# Side-chain changes at the interface of a minibinder and a bacterial NUDIX protein

The surface covered by the binder combined an exposed loop with short neighbouring strands, and presented aromatic rings, prolines, basic side chains and backbone hydrogen-bonding groups. It belonged to a bacterial NUDIX domain-containing protein. All structures and effects on binding described here were inferred by computation, and none was observed experimentally.

Target sequence: MSRRDKNKNSPEVVVILPYRGNRVLMQLRDFKSDIVFPGQWGFFGGSIENGEKPKEAAWRELFEEISYKPDTLHKLDTAIIPEIDKIILHSFFCPLTTSVEELVLNEGLDFGLFTLEEIMTKKLFSQKMGRFFPVVPVDHIVITIKKLFNHLKENE

Starting sequence of the 67-residue binder: MSLKELFKEYLKKNPEVAEFFKEQYGDLDEIPDLMEEQNGKKKPDEVFEKNLKSFLILYKSYKKDNQ

The predicted pose of the binder on its target:
């Protein structure tokens, strides 16, 4: 009995929020034609691959994108995002324990640490590109960051 | 047509979108050059359509917020 006819494209995605203090490390997405929201600031992450659990995908994406292996990676939330074809989004978080200068930019145009207040202006400055770029226009960005910092406060 | 020509033609026909695009990214020439660099020798029509679709989502979100 063989059930090898698997769907190669998962409708499920992971995102990861590395944080330091009151800041979240954001990714400036590049302009490759096979990604969503090119040239916009968002979270690290990507599609869950066949046979992966959401947490495994989160570890893989974080390492692929910035070569970062945190000591811990925690689940924050799972939500359905109506603005993006009702995808199922698994959000994770971790402490950022290295300097940003030690991270490797493997995917995207830039990354940077930003406060919620800065992200809510909807445009963030890219040091590498020398200019502002818009934030992905999905309410879940702000909602997830608020949830993260409330969670961290409650678990002091 | 090149990616730059496709963007220039679209923006000429859509001045409100062009104004928004410039406000978000500043240099209207730099972004199509970067899109070409990152997609190699892919067909410019396909690259243009995919990037424009995502940008128009951003534009429509902006218009909704300002109504």
């Amino acid at each position: 009995m063989s059930r090898r006819d698997k769907n190669k494209n998962s409708p499920e995605v992971v995102v990861i929020l590395p944080y330091r203090g009151n800041r979240v490390l954001m990714q400036l997405r590049d302009f490759k034609s096979d990604i969503v929201f090119p040239g916009q600031w968002g979270f690290f992450g990507g599609s869950i691959e066949n046979g992966e659990k959401p947490k495994e995908a989160a570890w893989r994406e974080l390492f692929e994108e910035i070569s970062y292996k945190p000591d811990t990676l925690h689940k924050l939330d799972t939500a359905i995002i109506p603005e993006i074809d009702k995808i199922i989004l698994h959000s994770f978080f971790c402490p950022l324990t290295t300097s940003v200068e030690e991270l490797v930019l493997n995917e995207g145009l830039d990354f940077g640490l930003f406060t919620l207040e800065e992200i809510m202006t909807k445009k963030l400055f890219s040091q590498k590109m020398g200019r502002f770029f818009p934030v992905v226009p999905v309410d879940h960005i702000v909602i997830t960051i608020k949830k993260l910092f409330n969670h961290l406060k409650e678990n002091e | 047509m090149s990616l730059k020509e496709l963007f220039k033609e679209y923006l000429k026909k859509n001045p409100e979108v062009a104004e928004f695009f410039k406000e978000q990214y500043g240099d209207l020439d730099e972004i199509p050059d970067l899109m070409e660099e990152q997609n190699g020798k892919k067909k410019p029509d396909e690259v243009f359509e995919k990037n424009l679709k995502s940008f128009l989502i951003l534009y429509k979100s902006y218009k909704k917020d300002n109504q």

Each mutant was built on, and compared with, the best design so far, termed the incumbent. Residues belong to the binder unless identified as the target's.

## Helical contacts with the target's strands and loops

Predicted affinity fell when E23K, Q24Y and G26E were introduced together. In helix 2, the E23 backbone had hydrogen-bonded to target K123 and Q24 had rested on target P134, while G26 in the following loop grazed target R131. Reversing a charge near a lysine may have been unfavourable, but the mutant could not be placed reliably. The starting design remained the incumbent.

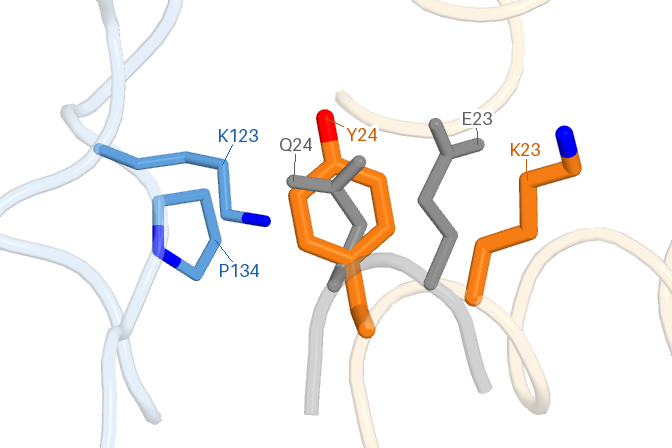
Q24Y and E23K beside target K123 and P134, with old side chains in gray, new ones in orange and target residues in blue. These views use one predicted model apiece and draw its polar contacts as dashes; a bond that most other predictions lack is treated as absent in the text.

The combination Q38Y, K50H and L58K was predicted to destabilize the complex greatly. Q38 in helix 3 had bonded to the backbone of target F31; in helix 4, K50 had lain against target S33, and L58 against target P134 and P137. No dependable binding mode emerged, although a charge would plausibly suit those nonpolar proline rings poorly.

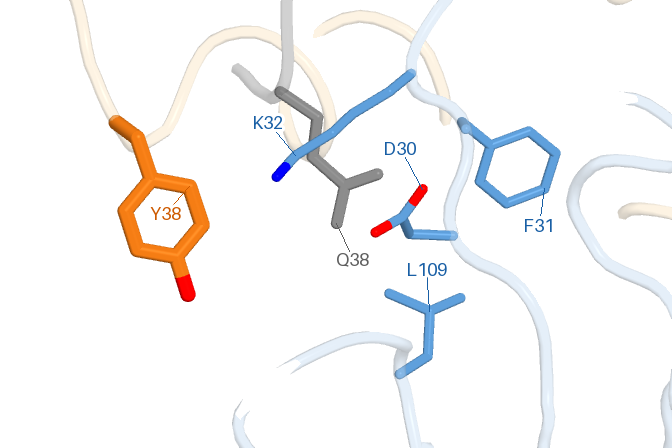
Q38Y, laid onto the earlier design's pose, near target D30, F31, K32 and L109.

With L34Q, M35E and L58M, predicted affinity decreased sharply, and the binder's position was again uncertain. L34 and M35 in helix 3 had both covered target F31, so polar replacements probably deprived its ring of hydrophobic partners. The effect of methionine at the L58 proline contact could not be separated from theirs.

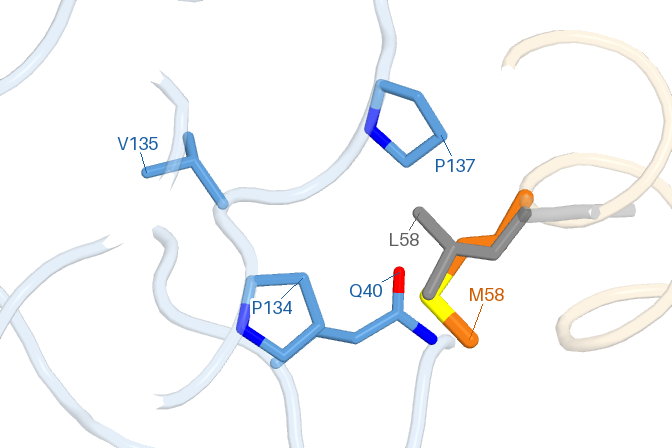
L58M near target Q40, P134, V135 and P137.

The mutant carrying I31L, N39L and I57L underperformed in silico and yielded no trustworthy pose. I31 in helix 3 had contacted target F31, whereas I57 in helix 4 only skirted the interface. The loop residue N39 had hydrogen-bonded to the backbone of target F31 and S33 and to the serine itself, a role that a leucine side chain cannot fill.

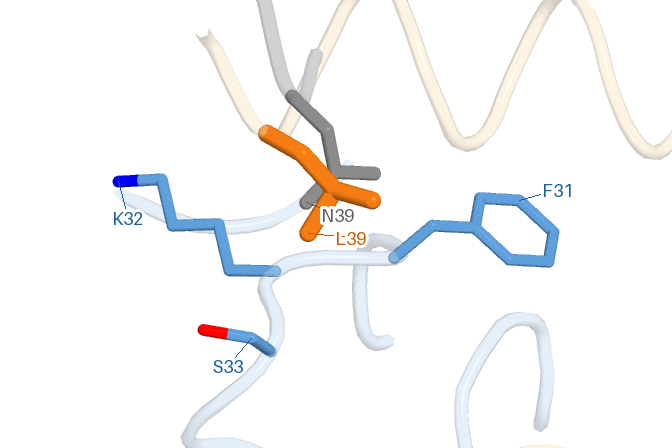
N39L beside target F31, K32 and S33.

## Helix 4 and the Y25 site

P32Y with K50R increased predicted affinity, and this mutant became the incumbent. Position 32 in helix 3 had no persistent target contact before or after. R50 kept the lysine's packing against target S33 and added a hydrogen bond to its backbone, for which the guanidinium group is well suited. F55 also settled onto target F31 and P38, while K42 lost its bond to target S33. The new bond may have helped, as might removing a proline from a helix.

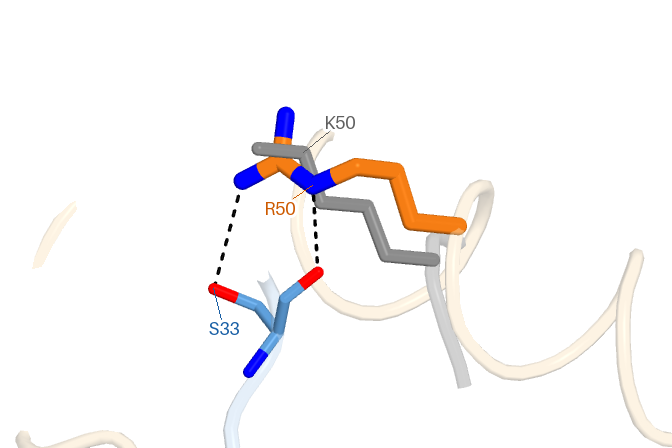
K50R beside target S33.

The modelled interface deteriorated with Y25L, F55I and S61I. Leucine at position 25 in helix 2 lost the tyrosine's hydrogen bond to the backbone of target G39 and its packing on target F133. In helix 4, I55 no longer reached target F31 or P38, and I61 contacted target E83 in place of P137. R50 and S54 also lost bonds to the target backbone, suggesting a broadly looser fit.

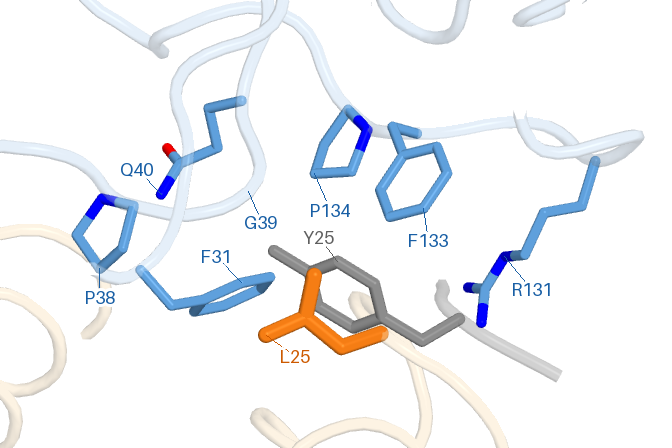
Y25L among target F31, G39, R131, F133 and P134.

Y25H and N51Y together lowered predicted affinity. Histidine preserved packing on target F133 and P134 but, like leucine, missed the bond to target G39. Y51 in helix 4, replacing a marginal asparagine, bonded to the backbone of target F31 and lay against target F31, S33 and P38. However, S54 and F55 lost their packing contacts, perhaps displaced by the larger ring.

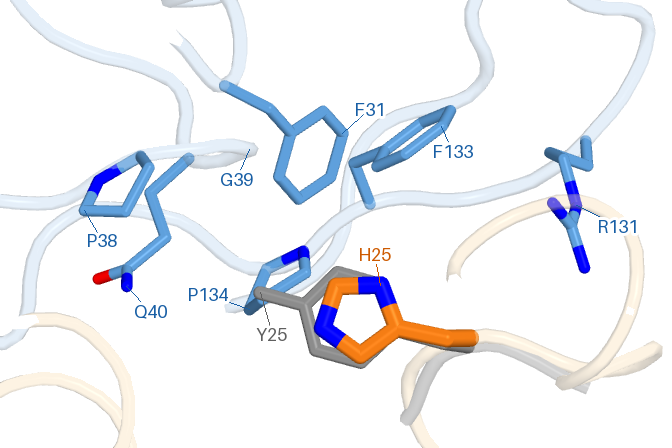
Y25H among target F31, G39, R131, F133 and P134.

A large fall in predicted affinity followed Q24H and F55Y. H24 rested on target P134, which the incumbent's glutamine only brushed, but Y55 retained target P38 while losing target F31. The bonds from R50 and S54 to the backbone of target S33 and F37, respectively, also disappeared. The added hydroxyl may have fitted poorly between the helix and the target loop.

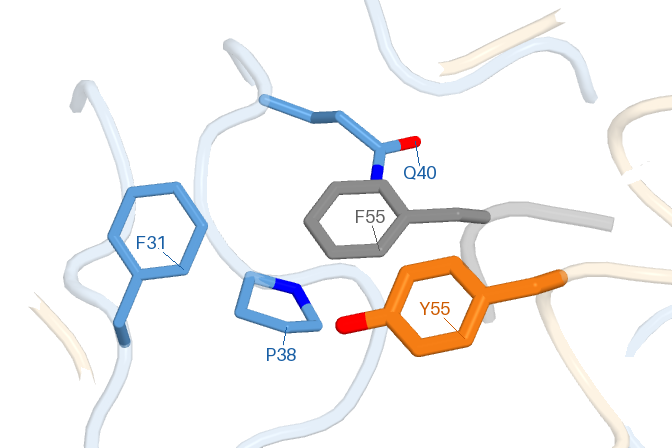
F55Y near target F31, P38 and Q40.

Q24T, Y25E and L34F were predicted to destabilize the complex severely, and no credible pose was obtained. Q24 had been peripheral, but Y25E exchanged the ring covering target F133 and P134 for a carboxylate, probably a poor match for that nonpolar patch. L34F added bulk where leucine had fitted against target F31 and L109.

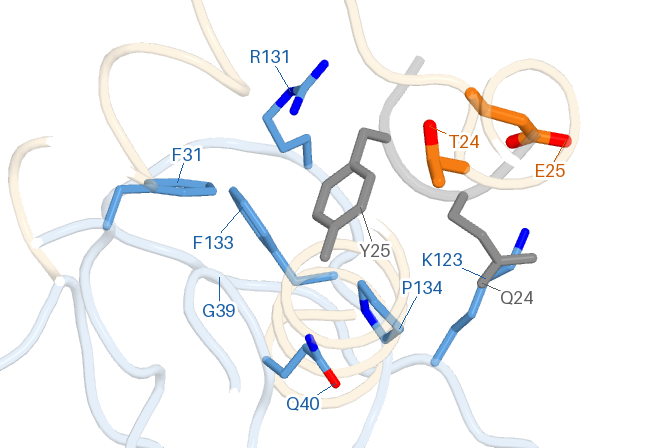
Y25E and Q24T, laid onto the earlier design's pose, near target G39, K123, R131, F133 and P134.

## The target loop around F31 and S33

The mutant with Q38T and V47S underperformed the incumbent in silico. T38 still bonded to the backbone of target F31 but lost the glutamine's packing on target D30. In helix 4, S47 scarcely reached target S33, against which valine had rested. Both side chains were smaller, and reduced coverage of the loop was a likely cost.

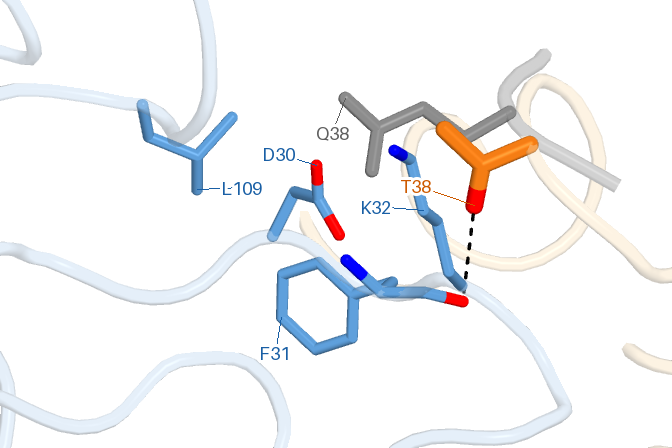
Q38T near target D30, F31, K32 and L109.

Introducing Q38Y, N39W and F55V decreased predicted affinity markedly and left the binding mode unresolved. Large rings replaced the two amides that had bonded to the target loop, while valine shortened the side chain that had covered target F31 and P38. Crowding and lost packing were both plausible.

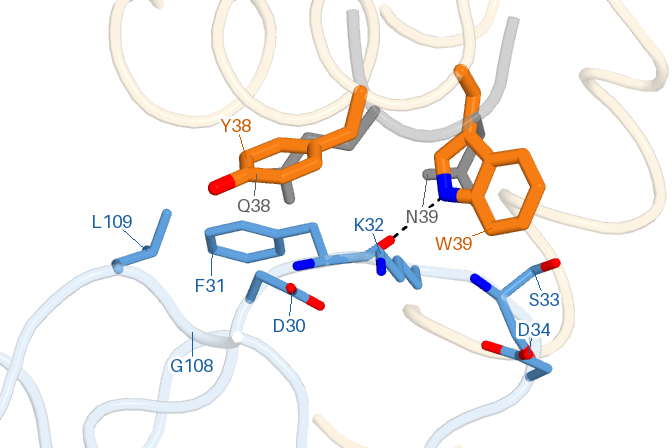
N39W and Q38Y near target D30, F31, K32, S33 and L109.

Predicted affinity decreased with I31V and R50K. V31 kept target F31 but lost the isoleucine's contacts with target R131 and F133. K50 lacked the arginine's backbone bond and only grazed target S33. This agreed with a benefit from arginine, although the accompanying change prevented a clean test.

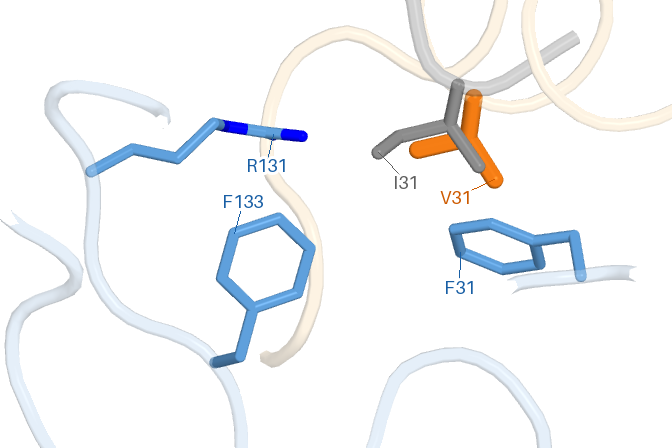
I31V near target F31, R131 and F133.

## Helix 4 and the binder's connecting loops

G26P combined with L58F made the modelled interface deteriorate. F58 retained target P134 and P137 and added target Q40, while P26 lost the glycine's faint contact with target R131. Elsewhere, the Y25 backbone bond to target R131, an N39 bond to target S33 and the D65 salt bridge to target K122 vanished. A stiffer loop or a bulkier ring may have shifted the binder.

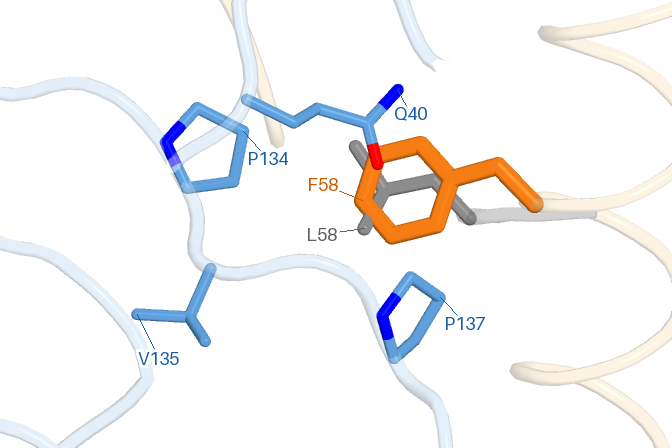
L58F near target Q40, P134, V135 and P137.

Predicted affinity rose with N51Q and S54A, and both changes passed into the incumbent. The longer Q51 bonded to the backbone of target F31 and packed against target P38, which asparagine had hardly reached. A54 kept its contact with target P38 but surrendered the serine's bond to the backbone of target F37, implying that this bond was dispensable here. K42 regained its bond to target S33, and F55 left target P38. Glutamine's reach and alanine's helix propensity may both have contributed.

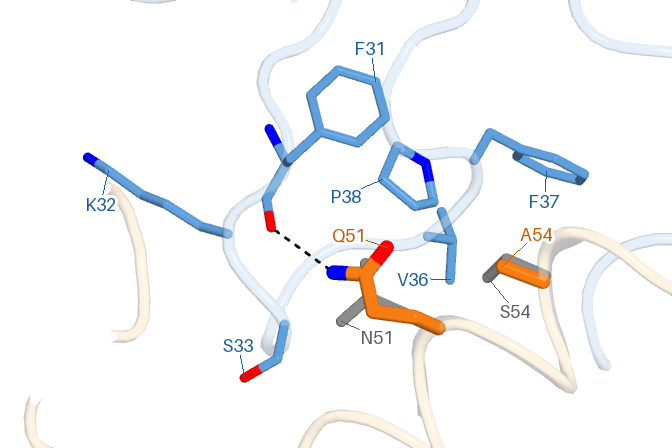
S54A and N51Q near target F31, S33, F37 and P38.

With M35L and Q38I, the modelled interface deteriorated greatly. L35 still lay on target F31. I38 packed against target F31 and K32 but lost the glutamine's contact with target D30 and its bond to the backbone of target F31. The D27 backbone and I31 also disengaged from target R131. Nonpolar packing apparently did not compensate for these losses.

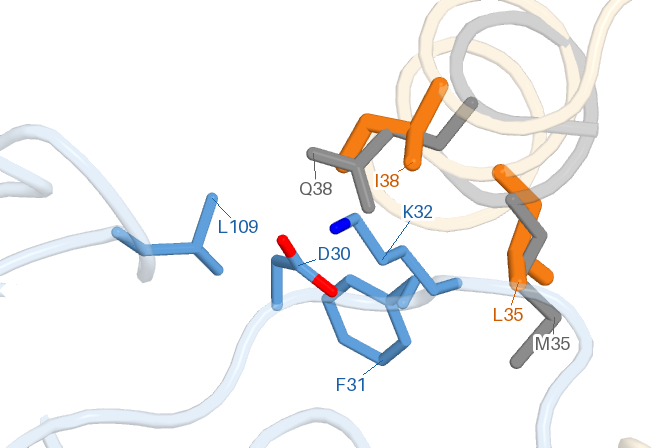
Q38I and M35L near target D30, F31, K32 and L109.

The mutant bearing G40P, D45K and K60E outperformed the incumbent in silico and replaced it. Neither loop position 40 nor helix 4 positions 45 and 60 contacted the target consistently, before or after, and V47 lost its packing on target S33. The contacts therefore did not explain the gain; loop rigidity or charge distribution might have been involved.

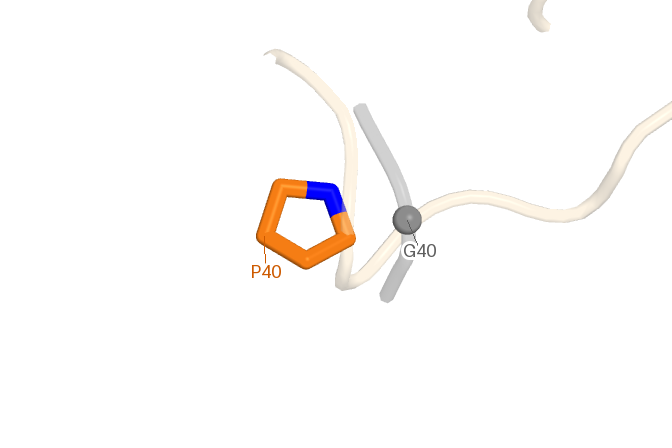
G40P, with no target residue close enough to be drawn.

## Requirements of the target surface

This last mutant was the best overall, with a confidently modelled interface and much higher predicted affinity than the starting design. It carried P32Y, G40P, D45K, K50R, N51Q, S54A and K60E.

Final sequence: MSLKELFKEYLKKNPEVAEFFKEQYGDLDEIYDLMEEQNPKKKPKEVFERQLKAFLILYESYKKDNQ

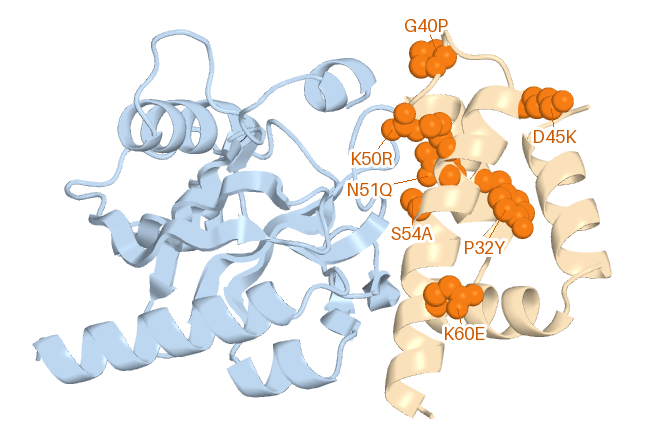
The whole final complex, with the target in pale blue, the binder in pale orange and side chains differing from the start as orange spheres.

Because changes were always combined, preferences at single positions remained inferences. The predictions favoured hydrophobic cover for target F31 from I31, L34 and M35, with hydrogen-bonding side chains along the adjoining target backbone: amides at 38, 39 and 51, and arginine at 50. A small alanine at 54 sufficed against target P38, and phenylalanine was preferred at 55. Tyrosine at 25 both covered target F133 and P134 and bonded to target G39, while leucine at 58 suited target P134 and P137. Acidic E30 and D65, never varied, paired with target R131 and K122.

The predictions disfavoured polar or charged side chains on the nonpolar patches, aliphatic or bulky aromatic replacements for Q38 and N39, and shorter side chains at 31 and 38. Added bulk that gained a local contact at the expense of established ones was also best avoided.